# Mutating a minibinder against a bacterial RES domain-containing protein

Our target is a bacterial RES domain-containing protein.

Target sequence: MVVYRLSKEIYANDLSGKGAEIAGGRWNSKGNATLYTGQSIALCVTEIAVHIPLGIIPKDYRLVHIEIPDIEFFEPKRFPKDWNTFPHLDATQKMGDKFLKENKFLAMKVPSAAVQGEFNYIINPRNGNFKDVKIKKIEKFTFDDRLFIR

Starting minibinder: HGRNLTRLQASREALADMRSILREMEAAPDGRMSEGALIRALRALMDLQHAYRTDGRVLRQLVKLYRKVDYENTPAGTAEFIRYLEYLAGEEQ

Here is the predicted structure of the unmutated complex.
Amino acid sequence: MVVYRLSKEIYANDLSGKGAEIAGGRWNSKGNATLYTGQSIALCVTEIAVHIPLGIIPKDYRLVHIEIPDIEFFEPKRFPKDWNTFPHLDATQKMGDKFLKENKFLAMKVPSAAVQGEFNYIINPRNGNFKDVKIKKIEKFTFDDRLFIR
Amino acid sequence: HGRNLTRLQASREALADMRSILREMEAAPDGRMSEGALIRALRALMDLQHAYRTDGRVLRQLVKLYRKVDYENTPAGTAEFIRYLEYLAGEEQ
């Protein structure tokens, strides 16, 4: 199956999850390498739009098409109360850290906090099946500036 | 939108983050921000924009200086932004 990332050109070839390792995310605490992907291009656009300050137009972005093996992923059945709030909760980070540490699945399928009904695939770079995670395509991506100027 | 920080909290935290990022950039072989540093910088600016949401003069200056940080991706541009954050933190004390 194909999943997507939007990232600056200088990071587009990097599937290591080091960005999330350094900064932390909704589903990982700092120190845990994690590759965040979206199920659709539109989801990735929306997630960039909510995480980039107004007046800053994304420049030199690439759309990264990532092929992942069509295997069973971890899909949690329950989520912490208010899991989708801003700022994110420690509870969702603990869920992601446990998924990474147990290392039973290549990816965890989670709902997007930004777009109801859409899903992110949180990929563990240290999983044995990560060898089959491959960049299919990197292409120049142009945003509609109206998303960032209001 | 940023967290609900006071102006002093937002400026102090942003200053600490950006100083750490500058040190990382100076240590990097290419002088550029890592992806993790970029994420931290973007979060810091969002917090500043929220804290200063009623001060158009500060907001315009934040955007202007941060564009240099993001677009140039150099230690010098980052240092200029840090100097403005030092000014803001000083005004809030």
């Amino acid at each position: 199956m194909v999943v997507y990332r939007l990232s600056k050109e200088i990071y587009a070839n990097d599937l290591s999850g080091k960005g999330a390792e350094i900064a932390g995310g909704r589903w990982n605490s700092k120190g845990n390498a994690t590759l965040y992907t979206g199920q659709s291009i539109a989801l990735c656009v929306t997630e960039i739009a909510v995480h980039i300050p107004l007046g800053i137009i994304p420049k030199d972005y690439r759309l990264v098409h990532i092929e992942i093996p069509d295997i069973e992923f971890f899909e949690p059945k329950r989520f912490p109360k208010d899991w989708n709030t801003f700022p994110h909760l420690d509870a969702t980070q603990k869920m992601g850290d446990k998924f990474l540490k147990e290392n039973k699945f290549l990816a965890m399928k989670v709902p997007s906090a930004a777009v109801q009904g859409e899903f992110n695939y949180i990929i563990n770079p240290r999983n044995g099946n990560f060898k089959d995670v491959k960049i299919k395509k990197i292409e120049k991506f142009t945003f509609d500036d109206r998303l960032f100027i209001r | 939108h940023g967290r609900n920080l006071t102006r002093l909290q937002a400026s102090r935290e942003a200053l600490a983050d950006m100083r750490s990022i500058l040190r990382e950039m100076e240590a990097a072989p290419d002088g550029r921000m890592s992806e993790g540093a970029l994420i931290r910088a973007l979060r810091a600016l969002m917090d500043l924009q929220h804290a200063y949401r009623t001060d158009g003069r500060v907001l315009r200056q934040l955007v202007k200086l941060y564009r240099k940080v993001d677009y140039e991706n150099t230690p010098a541009g980052t240092a200029e932004f840090i100097r403005y954050l030092e000014y803001l933190a000083g005004e809030e004390q």

The structures and outcomes we discuss are computed predictions, not measurements.

## Arg43 to Glu and Tyr71 to Asn

We begin with the binder's Arg43, which hydrogen-bonds to the backbone of target Ala23 and Gly24, and its Tyr71, which bonds to the backbone of target Ile57 and rests against Lys59. Changing them to Glu and Asn hurts predicted binding, so the starting design remains the current lead. Glu43 finds no stable partner, and Asn71 only grazes target Lys59. Both backbone anchors are gone, which probably explains the cost.

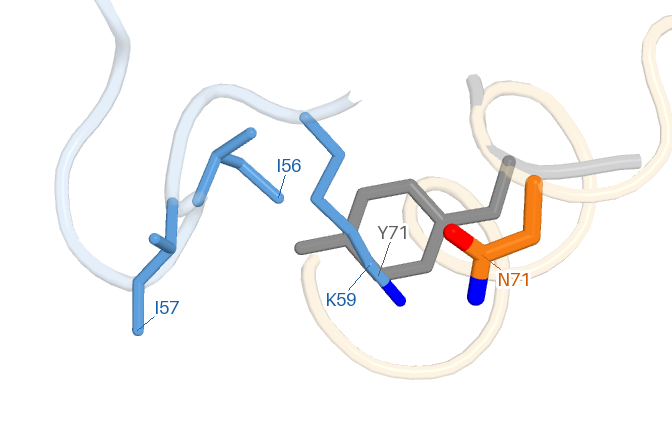
Tyr71 to Asn, with the old side chain gray, the new one orange, and target Ile56, Ile57 and Lys59 blue. Dashes in these pictures mark polar contacts in a single prediction; the text follows the consensus of the predictions, so the two can differ.

## Met33 to Gln and Tyr66 to Phe

Binder Met33 makes a backbone hydrogen bond to target Tyr11, while binder Tyr66 lies against target Ile56. With Gln and Phe here, the binder is expected to bind far less tightly, and we drop both. The variant cannot be placed reliably on the target, so we have no contacts to explain why.

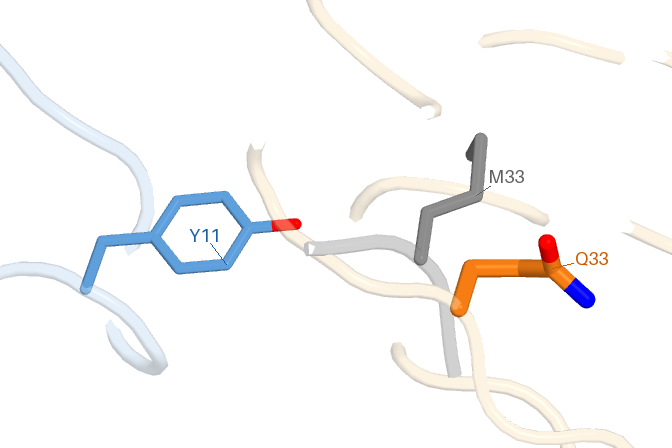
Met33 to Gln near target Tyr11, with the variant overlaid on the earlier design's pose.

## Leu42 to Asn and Leu45 to Asn

In the binder's second helix, Leu42 touches target Ile52 and Pro53, and Leu45 touches target Pro53 and Ile56. What happens to predicted binding when both become Asn? It goes up, and this variant becomes the current lead. Each Asn touches only Pro53, but binder Met46, Tyr66 and Arg67 now reach target Ile52, Pro53 and Ile56, respectively. The smaller side chains may let their neighbors settle closer to this target loop.

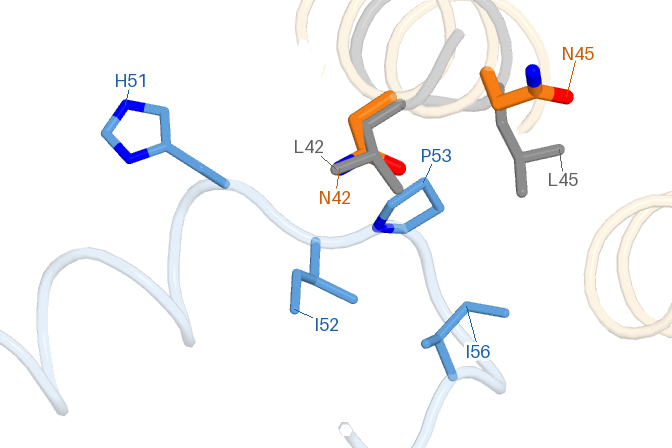
Leu42 to Asn and Leu45 to Asn beside target His51, Ile52, Pro53 and Ile56.

## Arg40 to Ile

On the same binder helix, Arg40 leans on target Ala23. Putting Ile there helps modelled binding, and we carry it forward. The partner is still Ala23, whose methyl group plausibly suits a compact hydrophobic neighbor better than a long, charged one.

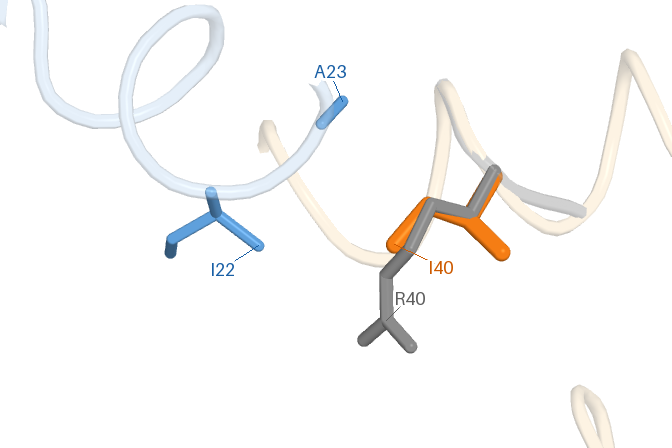
Arg40 to Ile beside target Ile22 and Ala23.

## Glu35 to Asn and Arg43 to Asn

Binder Glu35 forms a salt bridge with target Arg5 and touches Tyr11 and Gly19, while binder Arg43 holds the target backbone at Ala23 and Gly24. With Asn at both, the binder is predicted to bind less tightly, so we keep neither. Asn35 retains only Tyr11, Asn43 has no lasting contact, and binder Val63 leaves target Gly55. Short and neutral, Asn seems unable to replace either charged residue.

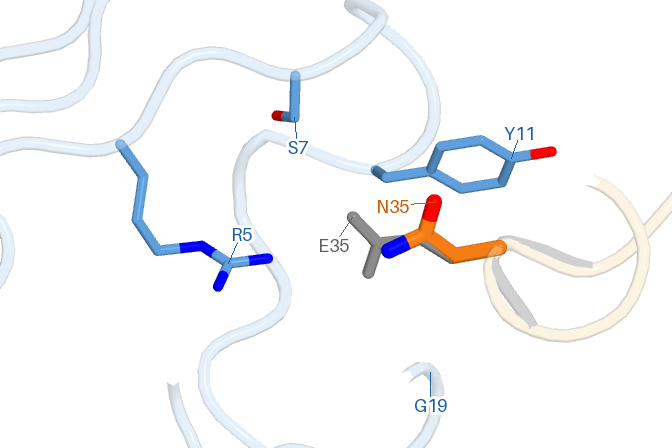
Glu35 to Asn among target Arg5, Ser7, Tyr11 and Gly19.

## Ile40 to Phe and Asn42 to Leu

Now binder Ile40, on target Ala23, becomes Phe, and binder Asn42, on target Pro53, returns to Leu. Computed binding falls sharply, and the current lead stands. Phe40 adds target Ile22 and Lys30, and Leu42 regains target Ile52. However, binder Asp70 loses its backbone hydrogen bond to target Lys8 and its contact with Ile56. Extra bulk here may shift the binder enough to loosen another part of the interface.

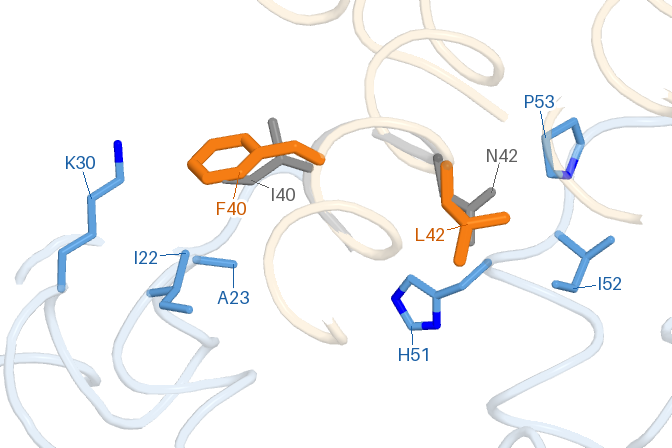
Ile40 to Phe and Asn42 to Leu with target Ile22, Ala23, Lys30, His51, Ile52 and Pro53.

## Asn73 to Trp

Asn73, in a binder loop, just brushes target Ile10 and Tyr11. Trying Trp there hurts predicted binding, so we leave it behind. Trp73 finds no steady partner, binder Arg3 loses target Phe86, and binder Arg67 lets go of target Gly55 and Ile56. The large ring apparently disturbs the fit while offering nothing in return.

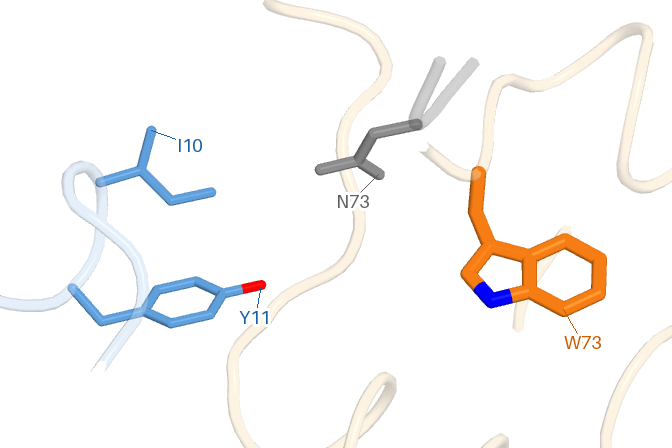
Asn73 to Trp near target Ile10 and Tyr11.

## Asn42 to Ser, Gln49 to Phe and Tyr71 to Met

Binder Asn42 touches target Pro53, and binder Gln49 touches target Pro53 and Leu54, bonding to the latter's backbone. Binder Tyr71 holds target Ile57 and Lys59. Following these mutations, we expect much weaker binding, and we keep none. Ser42 gains a hydrogen bond to the backbone of target His51, but Phe49 keeps only Pro53 and Met71 scarcely reaches Lys59. Binder Asn45 and Tyr66 also lose target Pro53, and binder Arg32 loses target Ile10. A likely factor is that neither the Phe nor the Met side chain can donate a hydrogen bond.

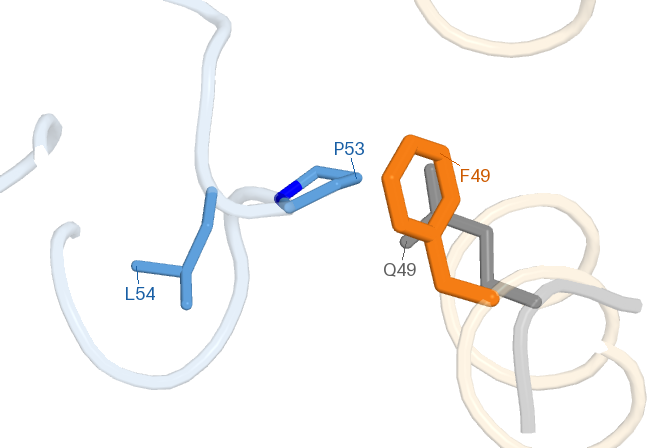
Gln49 to Phe beside target Pro53 and Leu54.

## Ile40 to Met, Asn42 to Glu and Val63 to Ser

Binder Ile40, Asn42 and Val63 sit against target Ala23, Pro53 and Gly55, respectively. What do Met, Glu and Ser do to predicted binding? It goes down, and the current lead stays. Met40 and Glu42 keep the same partners, while Ser63 only skims target Leu54 and Gly55. Looser packing there could contribute, though we cannot separate the mutations.

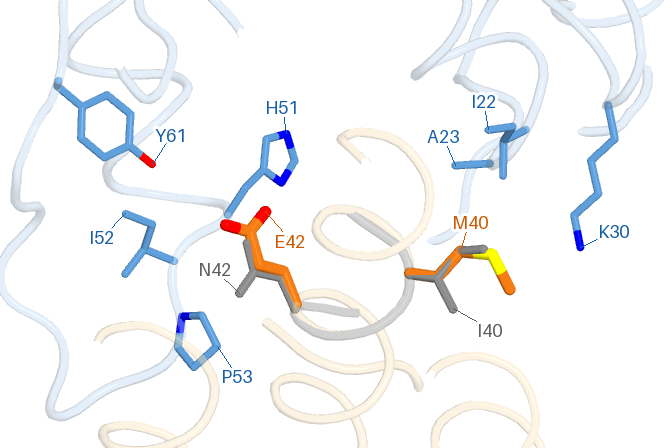
Asn42 to Glu and Ile40 to Met among target residues including Ala23, Ile52 and Pro53.

## Asn45 to Leu

Here binder Asn45, against target Pro53, returns to Leu. This neither helps nor hurts modelled binding appreciably, so Asn stays. Leu45 still touches Pro53, but the contacts that binder Met46, Tyr66 and Arg67 gained earlier disappear. That suggests those contacts matter little, and that the earlier gain owes more to position 42.

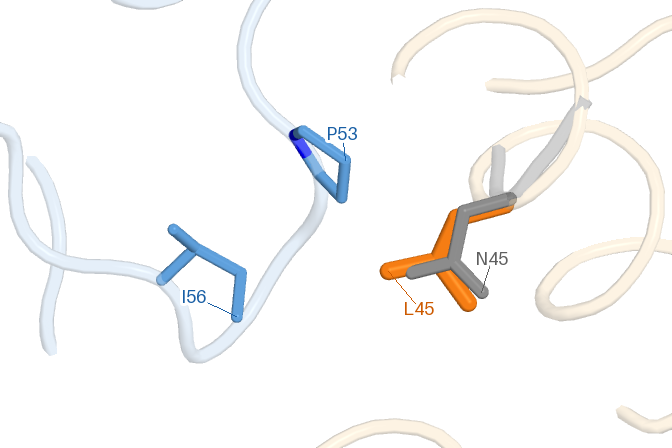
Asn45 to Leu beside target Pro53 and Ile56.

## Arg3 to Ser

Near the binder's N-terminus, Arg3 lies against target Phe86 and Pro87. With Ser instead, the binder is predicted to bind about as tightly as the current lead, and we retain Arg. Ser3 hardly reaches Pro87, so this contact appears dispensable.

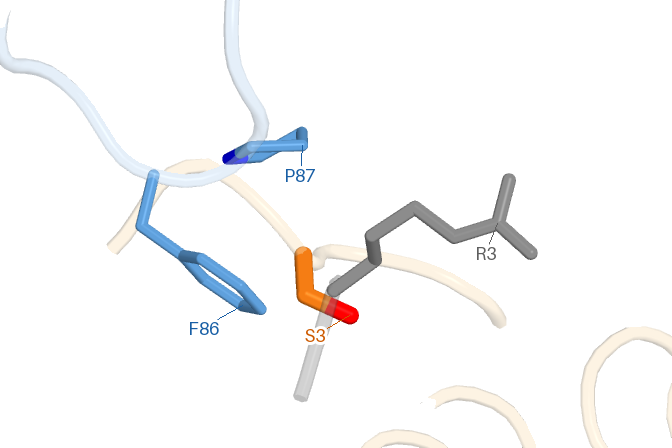
Arg3 to Ser near target Phe86 and Pro87.

## Ser34 to Met and Arg43 to Trp

Binder Ser34 makes a backbone hydrogen bond to target Tyr11, and binder Arg43 bonds to target Ala23 and Gly24. With Met and Trp, computed binding drops steeply, and we discard both. No dependable bound arrangement emerges. Losing Arg43 may be responsible, as earlier variants also suggest, but it has always changed alongside another residue.

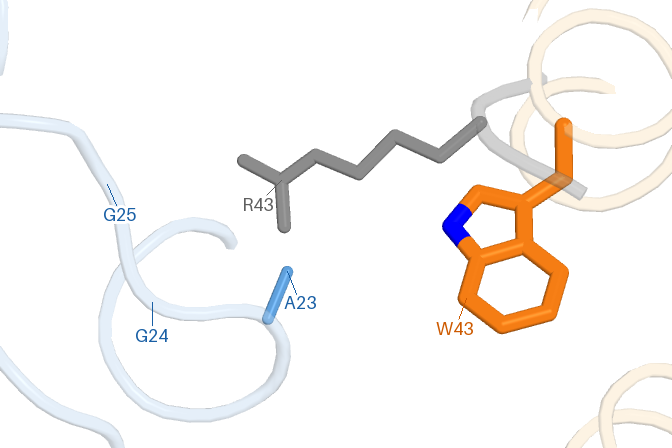
Arg43 to Trp near target Ala23, Gly24 and Gly25, with the variant overlaid on the earlier design's pose.

## Ser20 to Trp, Asn45 to Asp and Ala89 to Tyr

Ser20 and Ala89, in the binder's first and fourth helices, make no consistent target contact, while its Asn45 touches target Pro53. Together, these mutations help predicted binding, and the variant becomes the current lead. Trp20 grazes target Ile22, Asp45 stays on Pro53, and Tyr89 has no stable target partner. Binder Asn42 gains target Ile52, while binder Glu35 and Gln49 lose target Gly19 and Pro53, respectively. These small shifts neither explain the gain nor single out a mutation.

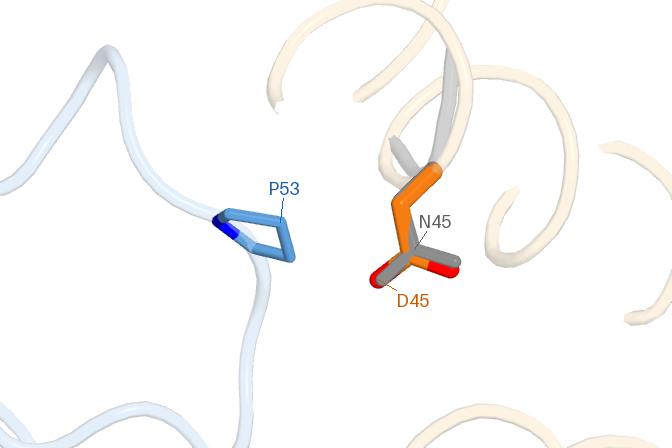
Asn45 to Asp beside target Pro53.

## Tyr71 to Glu

In the binder's third helix, Tyr71 bonds to the backbone of target Ile57 and lies along Lys59. Following its mutation to Glu, the binder is expected to hold far less tightly, so Tyr stays. Despite their opposite charges, Glu71 makes only glancing contact with Lys59, and the backbone bond is gone. Because this mutation comes alone, it is good evidence that the ring's reach, packing and hydroxyl suit this site.

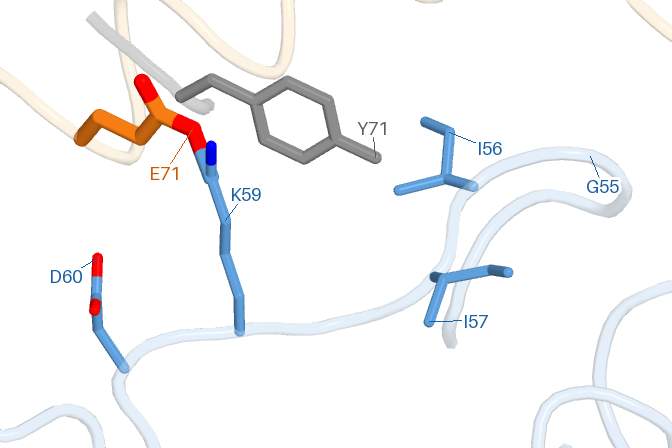
Tyr71 to Glu with target Gly55, Ile56, Ile57, Lys59 and Asp60.

## Ser34 to Val, Met46 to Tyr and Tyr66 to Val

Binder Ser34 bonds to target Tyr11, binder Met46 nestles against target His51, Ile52 and Pro53, and binder Tyr66 covers target Pro53 and Ile56. What happens with Val, Tyr and Val? Predicted binding plunges, and we keep none. The variant has no trustworthy placement, so crowding at 46 and a gap at 66 are only guesses.

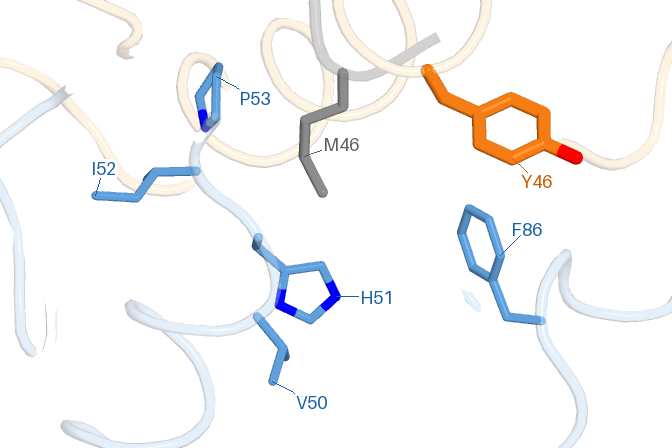
Met46 to Tyr near target Val50, His51, Ile52, Pro53 and Phe86, with the variant overlaid on the earlier design's pose.

## What this target wants from a binder

Our best design carries Ser20 to Trp, Arg40 to Ile, Leu42 to Asn, Leu45 to Asp and Ala89 to Tyr. Its interface is confidently modelled, and its predicted binding is far better than the starting design's.

Final sequence: HGRNLTRLQASREALADMRWILREMEAAPDGRMSEGALIIANRADMDLQHAYRTDGRVLRQLVKLYRKVDYENTPAGTAEFIRYLEYLYGEEQ

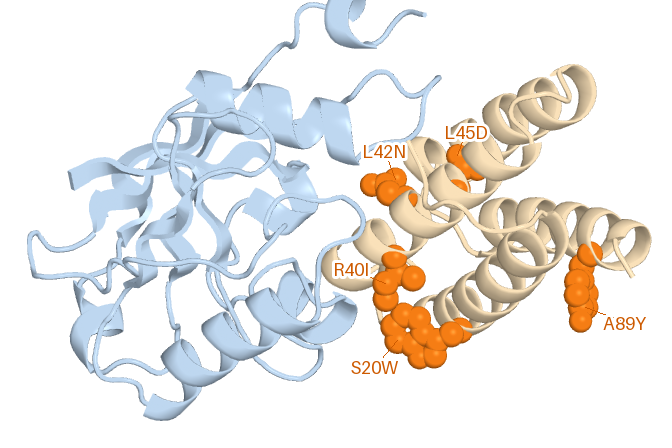
The final complex, with the target pale blue, the binder pale orange, and side chains that differ from the start as orange spheres.

The predictions favor binder side chains that reach the target's backbone and donate hydrogen bonds. The clearest case is Tyr71, with support from combined mutations for Arg43 and Gln49. The best design also keeps salt bridges from binder Glu35 and Asp70 to target Arg5 and Lys8.

For packing, they favor a compact hydrophobic residue at binder position 40, facing target Ala23. Along the target loop from Ile52 to Ile56, they appear to favor a small polar Asn42 on the binder, with Met46, Val63 and Tyr66 retained. Binder positions 3 and 45 look tolerant.

Finally, they argue against trading away the backbone-binding side chains, placing Trp at binder position 73, or adding bulk at 40 and 42 together, even when that bulk creates new contacts.